The hard part of this site is its variety. The target is a transcription regulator TrmB N-terminal domain-containing protein, and the surface in question combines a greasy strand face, a helix with both oily and basic positions, and a polar loop containing two prolines. A binder has to bury oil against oil while giving the charged and hydrogen-bonding groups at the edges something to pair with. The starting minibinder, 77 residues long, is rich in both phenylalanine and acid. Everything said here about structure and binding is a structure prediction model's reasonable guess, not a laboratory measurement.

Target sequence: MKELSNRQRAVELLQKLGLKEYEAKCFVALWRLPKGTAKEISETSDVPRTRVYDAIQVLEAKGFVEVQHSNPQQFRAVSVDEAAETLRQKYESRTETLIEAIEDIEPAASDADEEVTHEVWSLSGGSAIANRTQQLIDSANQEIIFVVAREDALTEELLEYLRTVQQTGISILIGAVDEPLRSRVQNELPDVRTFVSGLEWLNGSPPNQSDEVTISLLLLVDQNTILVSSIHEKNNNESEKERAVFGRGFDNGLVVIVRRLMATGLQSTDDS

Starting binder sequence: GQAVETFEDGDDLVALFLDDDDGDFFFMFLRLNLKTKKPQLLFFDDVDEFIDFLEEQDDLRDNPIFRRFLRQVRRLR

Structure prediction before any mutation:
């Protein structure tokens, strides 16, 4: 049962990575064999024999299968590590080609200049949120204020960005929800001011939700741009779902409220 | 589609956000009491859970902005 489930999962993942169903099935079969004729591949994969040769030809052209020119021909999958590297390089190359193609597209004039100060946007996905956080930090002219509830909100990549930005004279202030976290942040960023925030509610899951949702990060840039992120842990999937809200404008109602929230945390520190 | 509402109700500042990305919902409730300095910030991805939560906010029930937003959320069912 577990081995059959893993085979089906591998086939599904390979399809998501660009292989057709029969190609994925043949590749997984060869990985198990690990060497075989078209007949043996057909029997192992449950792919019709008339379709195996065409699937193997595609796999060979993609660099996933090698051929031993014997009679009958025998086929062998490349190692998992080699196949993974081939896939990674393929998608990296496709991304570069996409970027070049997009850069040739003439952007619509004047629509980019009509930024509405009351707009609020959302983002999904840890990578997208990390990229947006980095861009917001890069855009700072005066001041960056973080409040962090979790150690993993400050990735090594983000920490390096903050160190670089701090050297340009930008004021950086980091509130942590407790003293142990503040101390760890201070160790990573010795030249940055840190405080224990009064926002203890960031440490736990809200009590009236069925799934575990925690606040990861509150960010305020130049008193006029905010980002708030959360992590939602799903029951049937080990991957965490990360979401963020982004708002811009000094008079944007959400920015005003978050700015007041941040000030409350700082004031609590001063009172102690 | 997205919607945001921000308002003051008594001693509270309140922000409400919804995003409906082709049935992939994302909701936010933010409340800050100006006297106690107690915040409440919650996210939801299920419309029924969010409605249940909003209906439990008895002290916001009569606020016209809150009522309008709750009607918008109910239409997403």
């Amino acid at each position: 049962m577990k081995e059959l489930s893993n085979r089906q999962r591998a086939v599904e993942l390979l399809q998501k990575l660009g292989l057709k169903e029969y190609e994925a099935k043949c590749f997984v079969a060869l990985w198990r064999l690990p060497k075989g004729t078209a007949k043996e591949i057909s029997e192992t994969s449950d792919v019709p024999r008339t379709r195996v040769y065409d699937a193997i030809q595609v796999l060979e052209a993609k660099g996933f299968v090698e051929v031993q020119h014997s009679n009958p021909q025998q086929f062998r999958a490349v190692s998992v590590d080699e196949a993974a590297e081939t896939l990674r390089q393929k998608y990296e190359s496709r991304t570069e080609t996409l970027i070049e193609a997009i850069e040739d597209i003439e952007p619509a004039a004047s629509d980019a200049d009509e930024e509405v100060t009351h707009e609020v946007w959302s983002l999904s996905g840890g990578s997208a949120i990390a990229n947006r956080t980095q861009q917001l930090i890069d855009s700072a002219n005066q001041e960056i204020i973080f409040v962090v509830a979790r150690e993993d909100a400050l990735t090594e990549e983000l920490l390096e960005y903050l160190r670089t930005v701090q050297q340009t004279g930008i004021s950086i202030l980091i509130g942590a929800v407790d003293e142990p976290l503040r101390s760890r942040v201070q160790n990573e960023l010795p030249d940055v001011r840190t405080f224990v925030s009064g926002l203890e509610w960031l440490n736990g899951s809200p009590p009236n939700q069925s799934d575990e949702v925690t606040i990861s990060l509150l960010l305020l840039v130049d008193q006029n741009t905010i980002l708030v992120s959360s992590i939602h842990e799903k029951n049937n999937n080990e991957s965490e779902k990360e979401r963020a809200v982004f708002g811009r404008g000094f008079d944007n109602g959400l920015v005003v409220i978050v700015r007041r929230l941040m000030a409350t945390g700082l004031q609590s520190t001063d009172d102690s | 589609g997205q919607a945001v509402e921000t308002f003051e109700d008594g001693d509270d500042l309140v922000a409400l956000f919804l995003d409906d990305d082709d049935g992939d919902f994302f909701f936010m409730f933010l409340r800050l009491n100006l006297k106690t300095k107690k915040p409440q910030l919650l996210f939801f991805d299920d419309v029924d859970e969010f409605i249940d939560f909003l209906e439990e906010q008895d002290d916001l029930r009569d606020n016209p902005i809150f009522r309008r937003f709750l009607r918008q959320v109910r239409r997403l069912r």

In the starting model, the binder's F43 sat at the centre, over the target's I215, V228, S230 and V245. F26 lay beside it against S122, R243, A244 and V245. L30, L32 and K37 faced the target's helix, and L42 and F44 faced its loop.

**Mutant 1: T6, D24 and F43**

Were T6→N, D24→G and F43→I adopted together, the target was predicted to be held far more weakly, so the starting design was kept. T6 had touched the target's G253 and I257, D24 had formed salt bridges with K241 and R243, and F43 had filled the central greasy patch. None of the three new residues could be placed with confidence. Glycine has no charge to offer those two basic residues, which probably contributed, but the three effects cannot be separated.

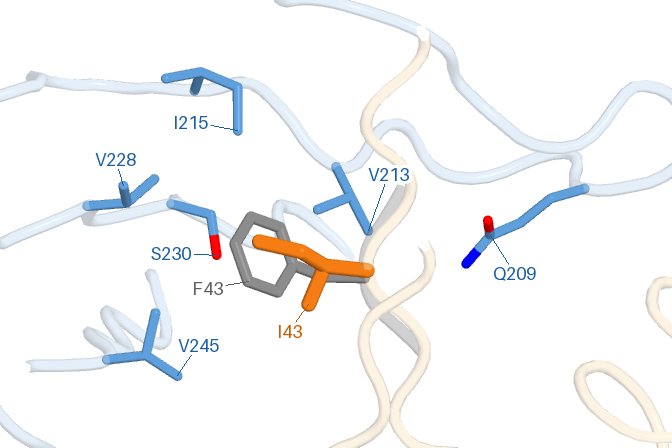
The replacement F43→I, with the old side chain in gray, the new one in orange and the target's residues, including V213, I215, V228 and V245, in blue. Here and below, any dashes link polar atoms that lie close in one sampled model; some don't hold up in repeat predictions, and the text doesn't count them.

**Mutant 2: F26, L42 and F44**

The predicted outcome of F26→E, L42→W and F44→S was a large loss of binding to the target, and the starting design stayed in place. F26 had covered the target's S122, R243, A244 and V245, L42 had touched P206, and F44 had rested on Q209. The model gave no reliable position for any replacement. A likely factor is the charge that glutamate brought to a partly greasy patch, though any of the three could have done the damage.

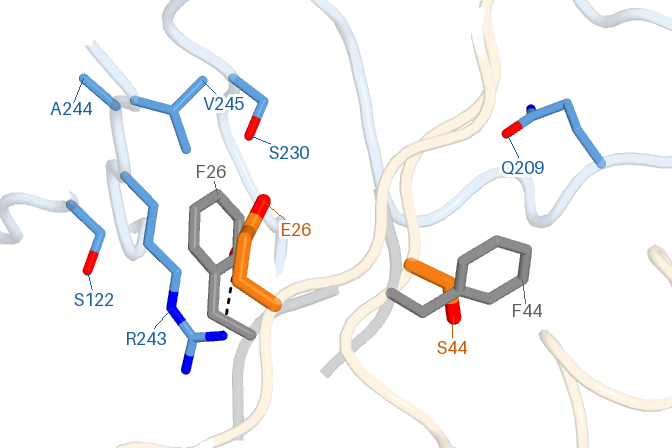
The replacements F26→E and F44→S, near the target's S122, Q209, R243 and V245.

**Mutant 3: L32**

Our model suggested that L32→F did not materially affect recognition of the target, and the starting design was retained. L32 had touched only the target's R260, while F32 reached R260, L261 and T264. The wider contact brought no predicted benefit, perhaps because a nonpolar ring offers nothing to the polar group of T264.

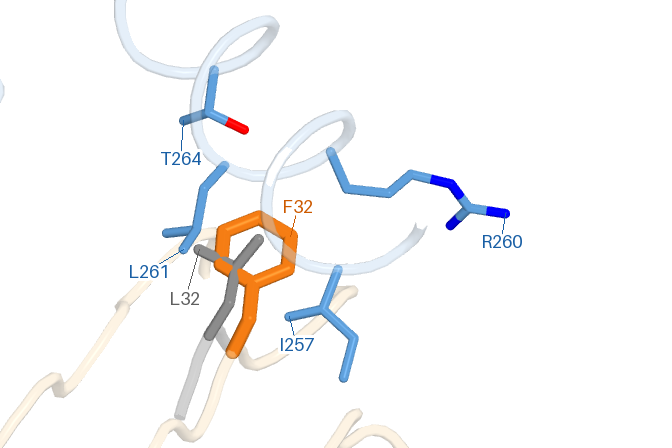
The replacement L32→F, beside the target's I257, R260, L261 and T264.

**Mutant 4: K37, F43 and D45**

Were K37→Q, F43→Y and D45→L adopted together, the target was predicted to be held far more weakly; the starting design remained the reference. K37 had lain against the target's T264 and hydrogen-bonded to Q267. D45 had hydrogen-bonded to H232, although it also sat near the like-charged D211. The new side chains had no dependable placement. Leucine cannot make a side-chain hydrogen bond to H232, which may have hurt, but the blame cannot be divided.

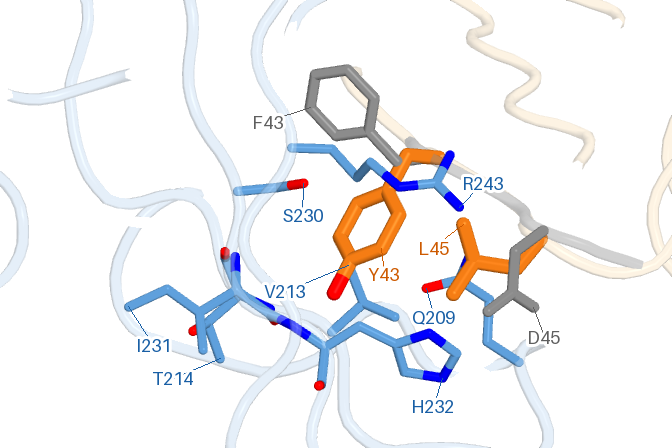
The replacements F43→Y and D45→L, laid onto the earlier design's pose near the target's V213, S230, H232 and R243.

**Mutant 5: L41 and F43**

The predicted outcome of L41→F with F43→E was a large loss of binding to the target, so nothing was carried forward. L41 had packed against the target's W201 and I215, next to the patch under F43. Neither new residue was confidently positioned. Burying glutamate's charge among the target's valines and isoleucine was probably costly; whether phenylalanine at 41 also hurt is unknown.

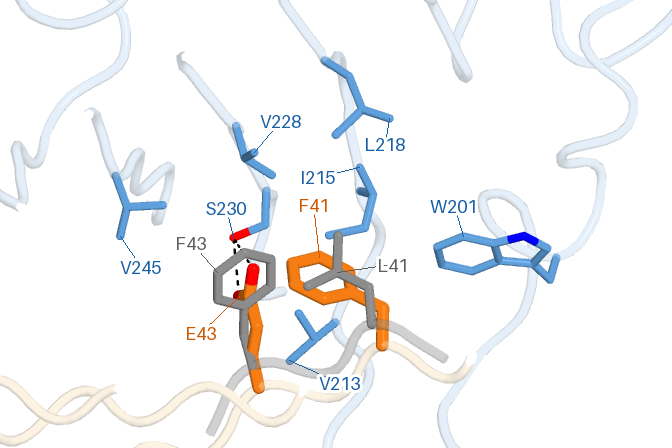
The replacements L41→F and F43→E, among the target's W201, I215, V228 and V245.

**Mutant 6: L32 and E49**

Our model suggested that L32→Y with E49→D enhanced recognition of the target, and this pair became the best design so far. Y32 touched the target's R260 and L261 and hydrogen-bonded to T264. E49 had hydrogen-bonded to S210, a contact D49 did not steadily keep, and the backbone hydrogen bond from F43 to Q209 also disappeared. Tyrosine's hydroxyl, which phenylalanine lacks, plausibly made the difference at 32, but a contribution from D49 cannot be excluded.

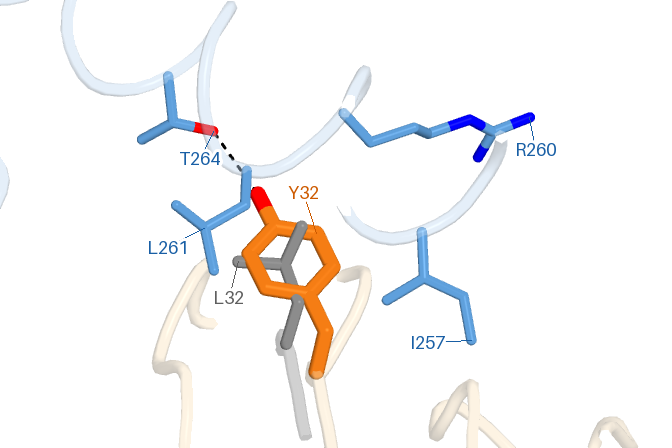
The replacement L32→Y, beside the target's I257, R260, L261 and T264.

**Mutant 7: F43**

Were F43→L adopted, the target was predicted to be held more weakly, and the best design so far was unchanged. F43 now lay against the target's V213, V228, S230 and V245, whereas L43 had no confident position. With no other edit present, the loss belongs to this position. Leucine is greasy but smaller and has no ring, so it probably filled the patch less well.

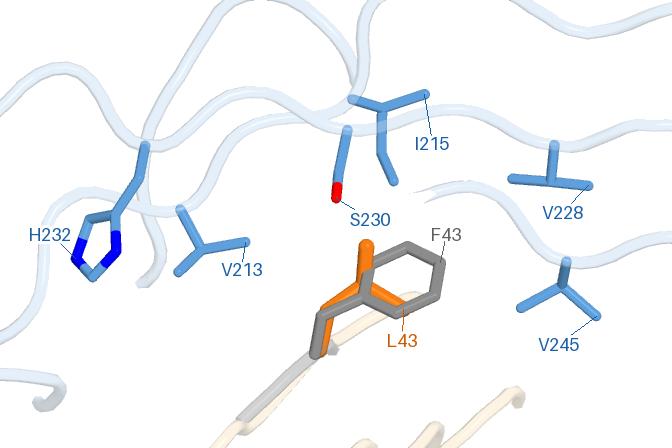
The replacement F43→L, near the target's V213, I215, V228 and V245.

**Mutant 8: F25 and K37**

The predicted outcome of F25→G with K37→R was a gain in binding to the target, and both replacements were carried forward. F25 had used its backbone to hydrogen-bond to the target's R243, and G25 kept only a marginal contact there. K37, by then only grazing T264, gave way to an arginine that packed on T264 and hydrogen-bonded to Q267. Arginine's longer, strongly hydrogen-bonding side chain is the likelier source of the gain, but the pair was not separated.

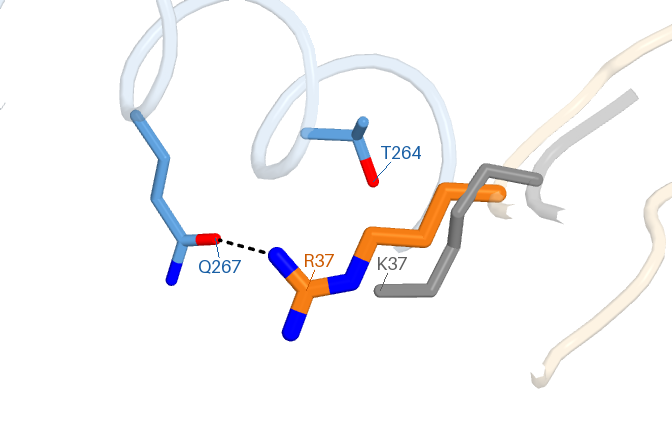
The replacement K37→R, with the target's T264 and Q267.

**Mutant 9: F26 and R37**

Our model suggested that F26→M with R37→H hindered recognition of the target, so the best design so far stood. M26 held on to the target's R243 and V245 but lost S122 and A244. H37 still touched T264 but no longer hydrogen-bonded to Q267. Both shorter contact lists fit a loss, perhaps because neither side chain matched the reach of the one it replaced; their shares are unknown.

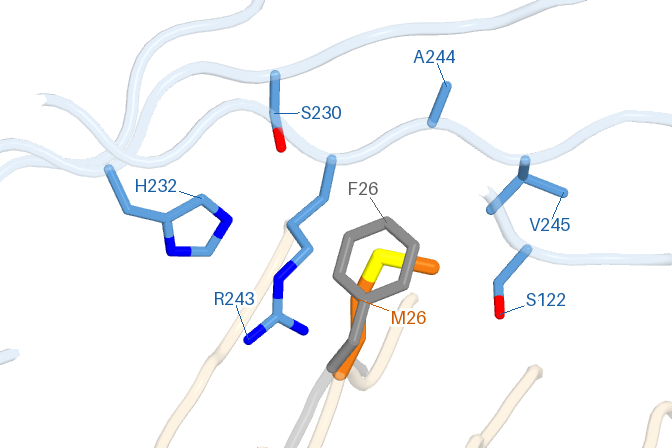
The replacement F26→M, near the target's S122, R243, A244 and V245.

**Mutant 10: V4**

Were V4→L adopted, the target was predicted to be held far more weakly, and valine was kept. Both side chains packed against the target's V120, so the contacts do not explain so large a drop. Leucine is bulkier, and the extra size may have been poorly tolerated, but that is only a guess.

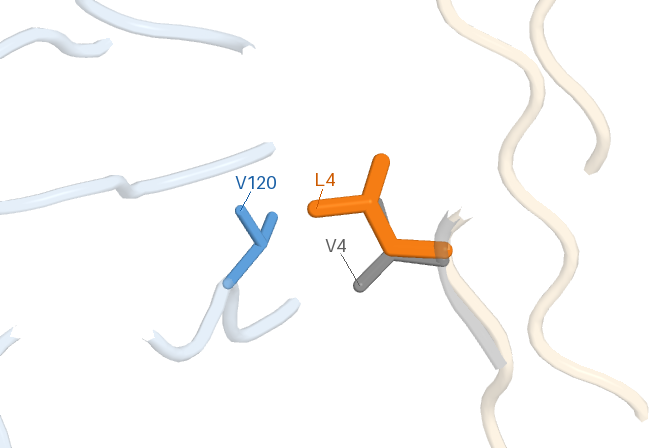
The replacement V4→L, against the target's V120.

**Mutant 11: F26 and D46**

The predicted outcome of F26→K with D46→S was a large loss of binding to the target, and the best design so far was kept. F26 had covered the target's S122, R243, A244 and V245, while D46 had no steady contact to lose. Neither replacement was reliably placed. Lysine put a positive charge where the target already has R243, a probable source of repulsion, though the serine was never tested alone.

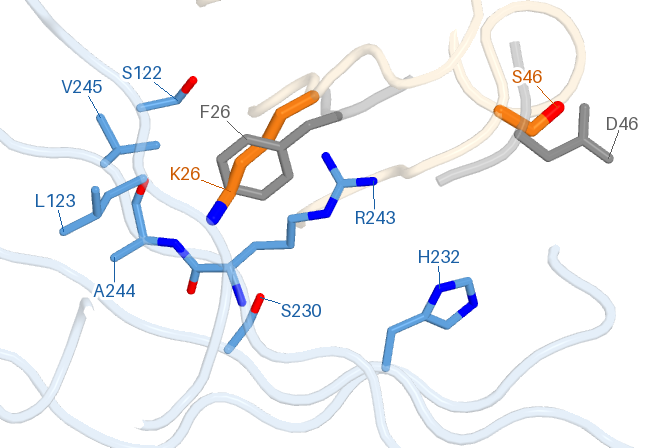
The replacements F26→K and D46→S, near the target's S122, H232, R243 and V245.

**Mutant 12: L42**

Our model suggested that L42→F enhanced recognition of the target, and F42 joined the best design so far. L42 had touched only the target's P206; F42 covered S205 as well, and the binder's F53 now also packed on P206. This was a single replacement, so the gain is its own. An aromatic ring commonly sits well against proline, which probably helped.

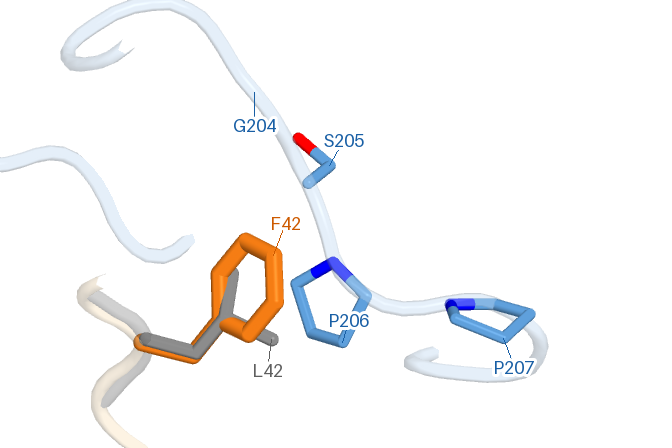
The replacement L42→F, at the target's G204, S205, P206 and P207.

**Mutant 13: D19**

Were D19→E adopted, the target was predicted to be held about equally tightly, and aspartate stayed. Both acids hydrogen-bonded to the target's S122. Glutamate added a salt bridge with R243 but no longer packed on S122, and these changes may simply have offset each other.

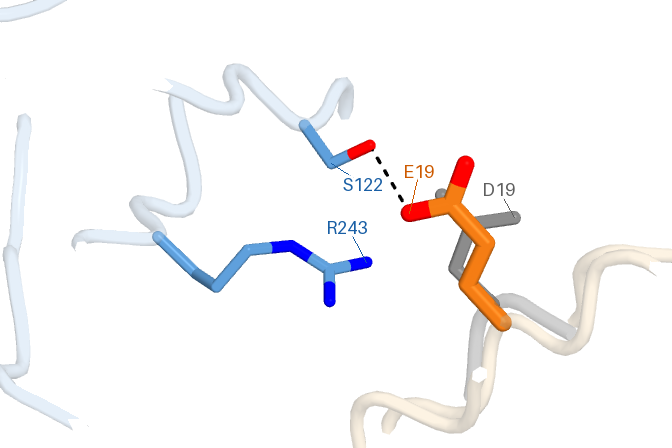
The replacement D19→E, with the target's S122 and R243.

**Mutant 14: M28, Y32 and F53**

The predicted outcome of M28→N, Y32→S and F53→L was a large loss of binding to the target, and none was carried forward. M28 had packed on the target's L254, Y32 had engaged R260, L261 and T264, and F53 had rested on P206 and P207. No new side chain had a trustworthy position. All three were smaller or more polar than what they replaced, so lost greasy contact is a fair suspicion, without a single culprit.

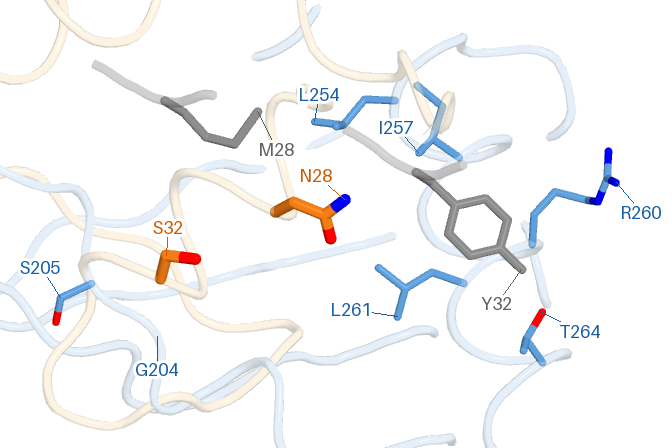
The replacements M28→N and Y32→S, laid onto the earlier design's pose near the target's L254, I257, R260 and T264.

**Mutant 15: Q2, D9 and D45**

Our model suggested that Q2→T, D9→Q and D45→R together enhanced recognition of the target, and all three were carried forward. T2 only grazed V120, and position 9 had no steady contact before or after. D45 had hydrogen-bonded to the target's H232 while crowding the like-charged D211. R45 packed on V213, H232 and R243 and hydrogen-bonded to the backbone of E240, despite sitting near the like-charged R243. Removing an acid from beside D211 probably helped, but the trio was not separated.

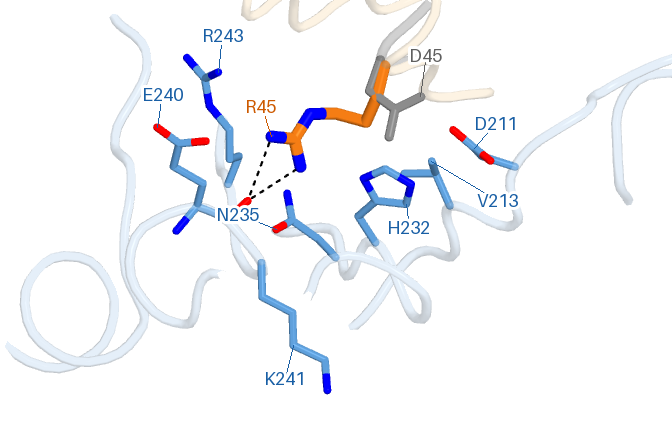
The replacement D45→R, near the target's D211, V213, H232, E240 and R243.

**What this target wants**

The last mutant was also the best overall, and it was predicted to bind far better than the starting design.

Final binder sequence: GTAVETFEQGDDLVALFLDDDDGDGFFMFLRYNLKTRKPQLFFFRDVDDFIDFLEEQDDLRDNPIFRRFLRQVRRLR

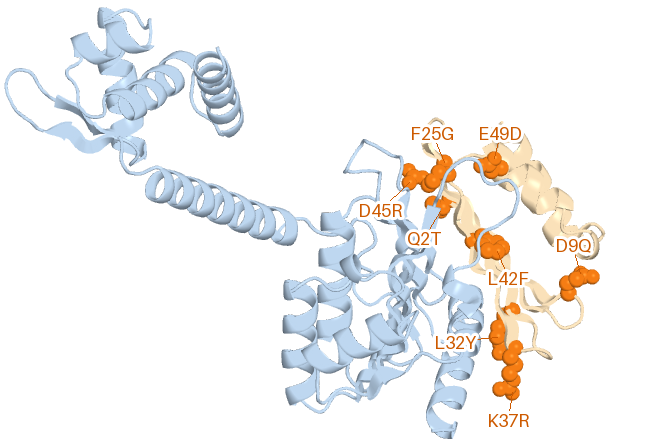
The whole final complex, with the target in pale blue, the binder in pale orange and the side chains that differ from the start as orange spheres.

The predictions favor a large, nonpolar ring at the centre. Keep phenylalanine at 43: leucine alone was predicted to weaken binding, and isoleucine, tyrosine and glutamate all appeared in mutants that did far worse, though with partners. Phenylalanine is also the safer choice at 26, where glutamate, lysine and methionine each came with a predicted loss, again never alone.

Facing the target's helix, position 32 appears to want a ring with a hydroxyl, which can reach T264 as well as R260 and L261. Position 37 appears to want arginine, for T264 and Q267. Both readings rest on paired edits. At the proline-bearing loop, phenylalanine at 42 has the clearest support, since it was tested alone.

At the edges, an acid at 19 suits S122, and aspartate and glutamate looked interchangeable. Arginine at 45 is promising but unproven by itself. Valine at 4 should be left alone, even though the contacts do not say why. Above all, avoid placing charge in the greasy centre or trimming several contact residues at once.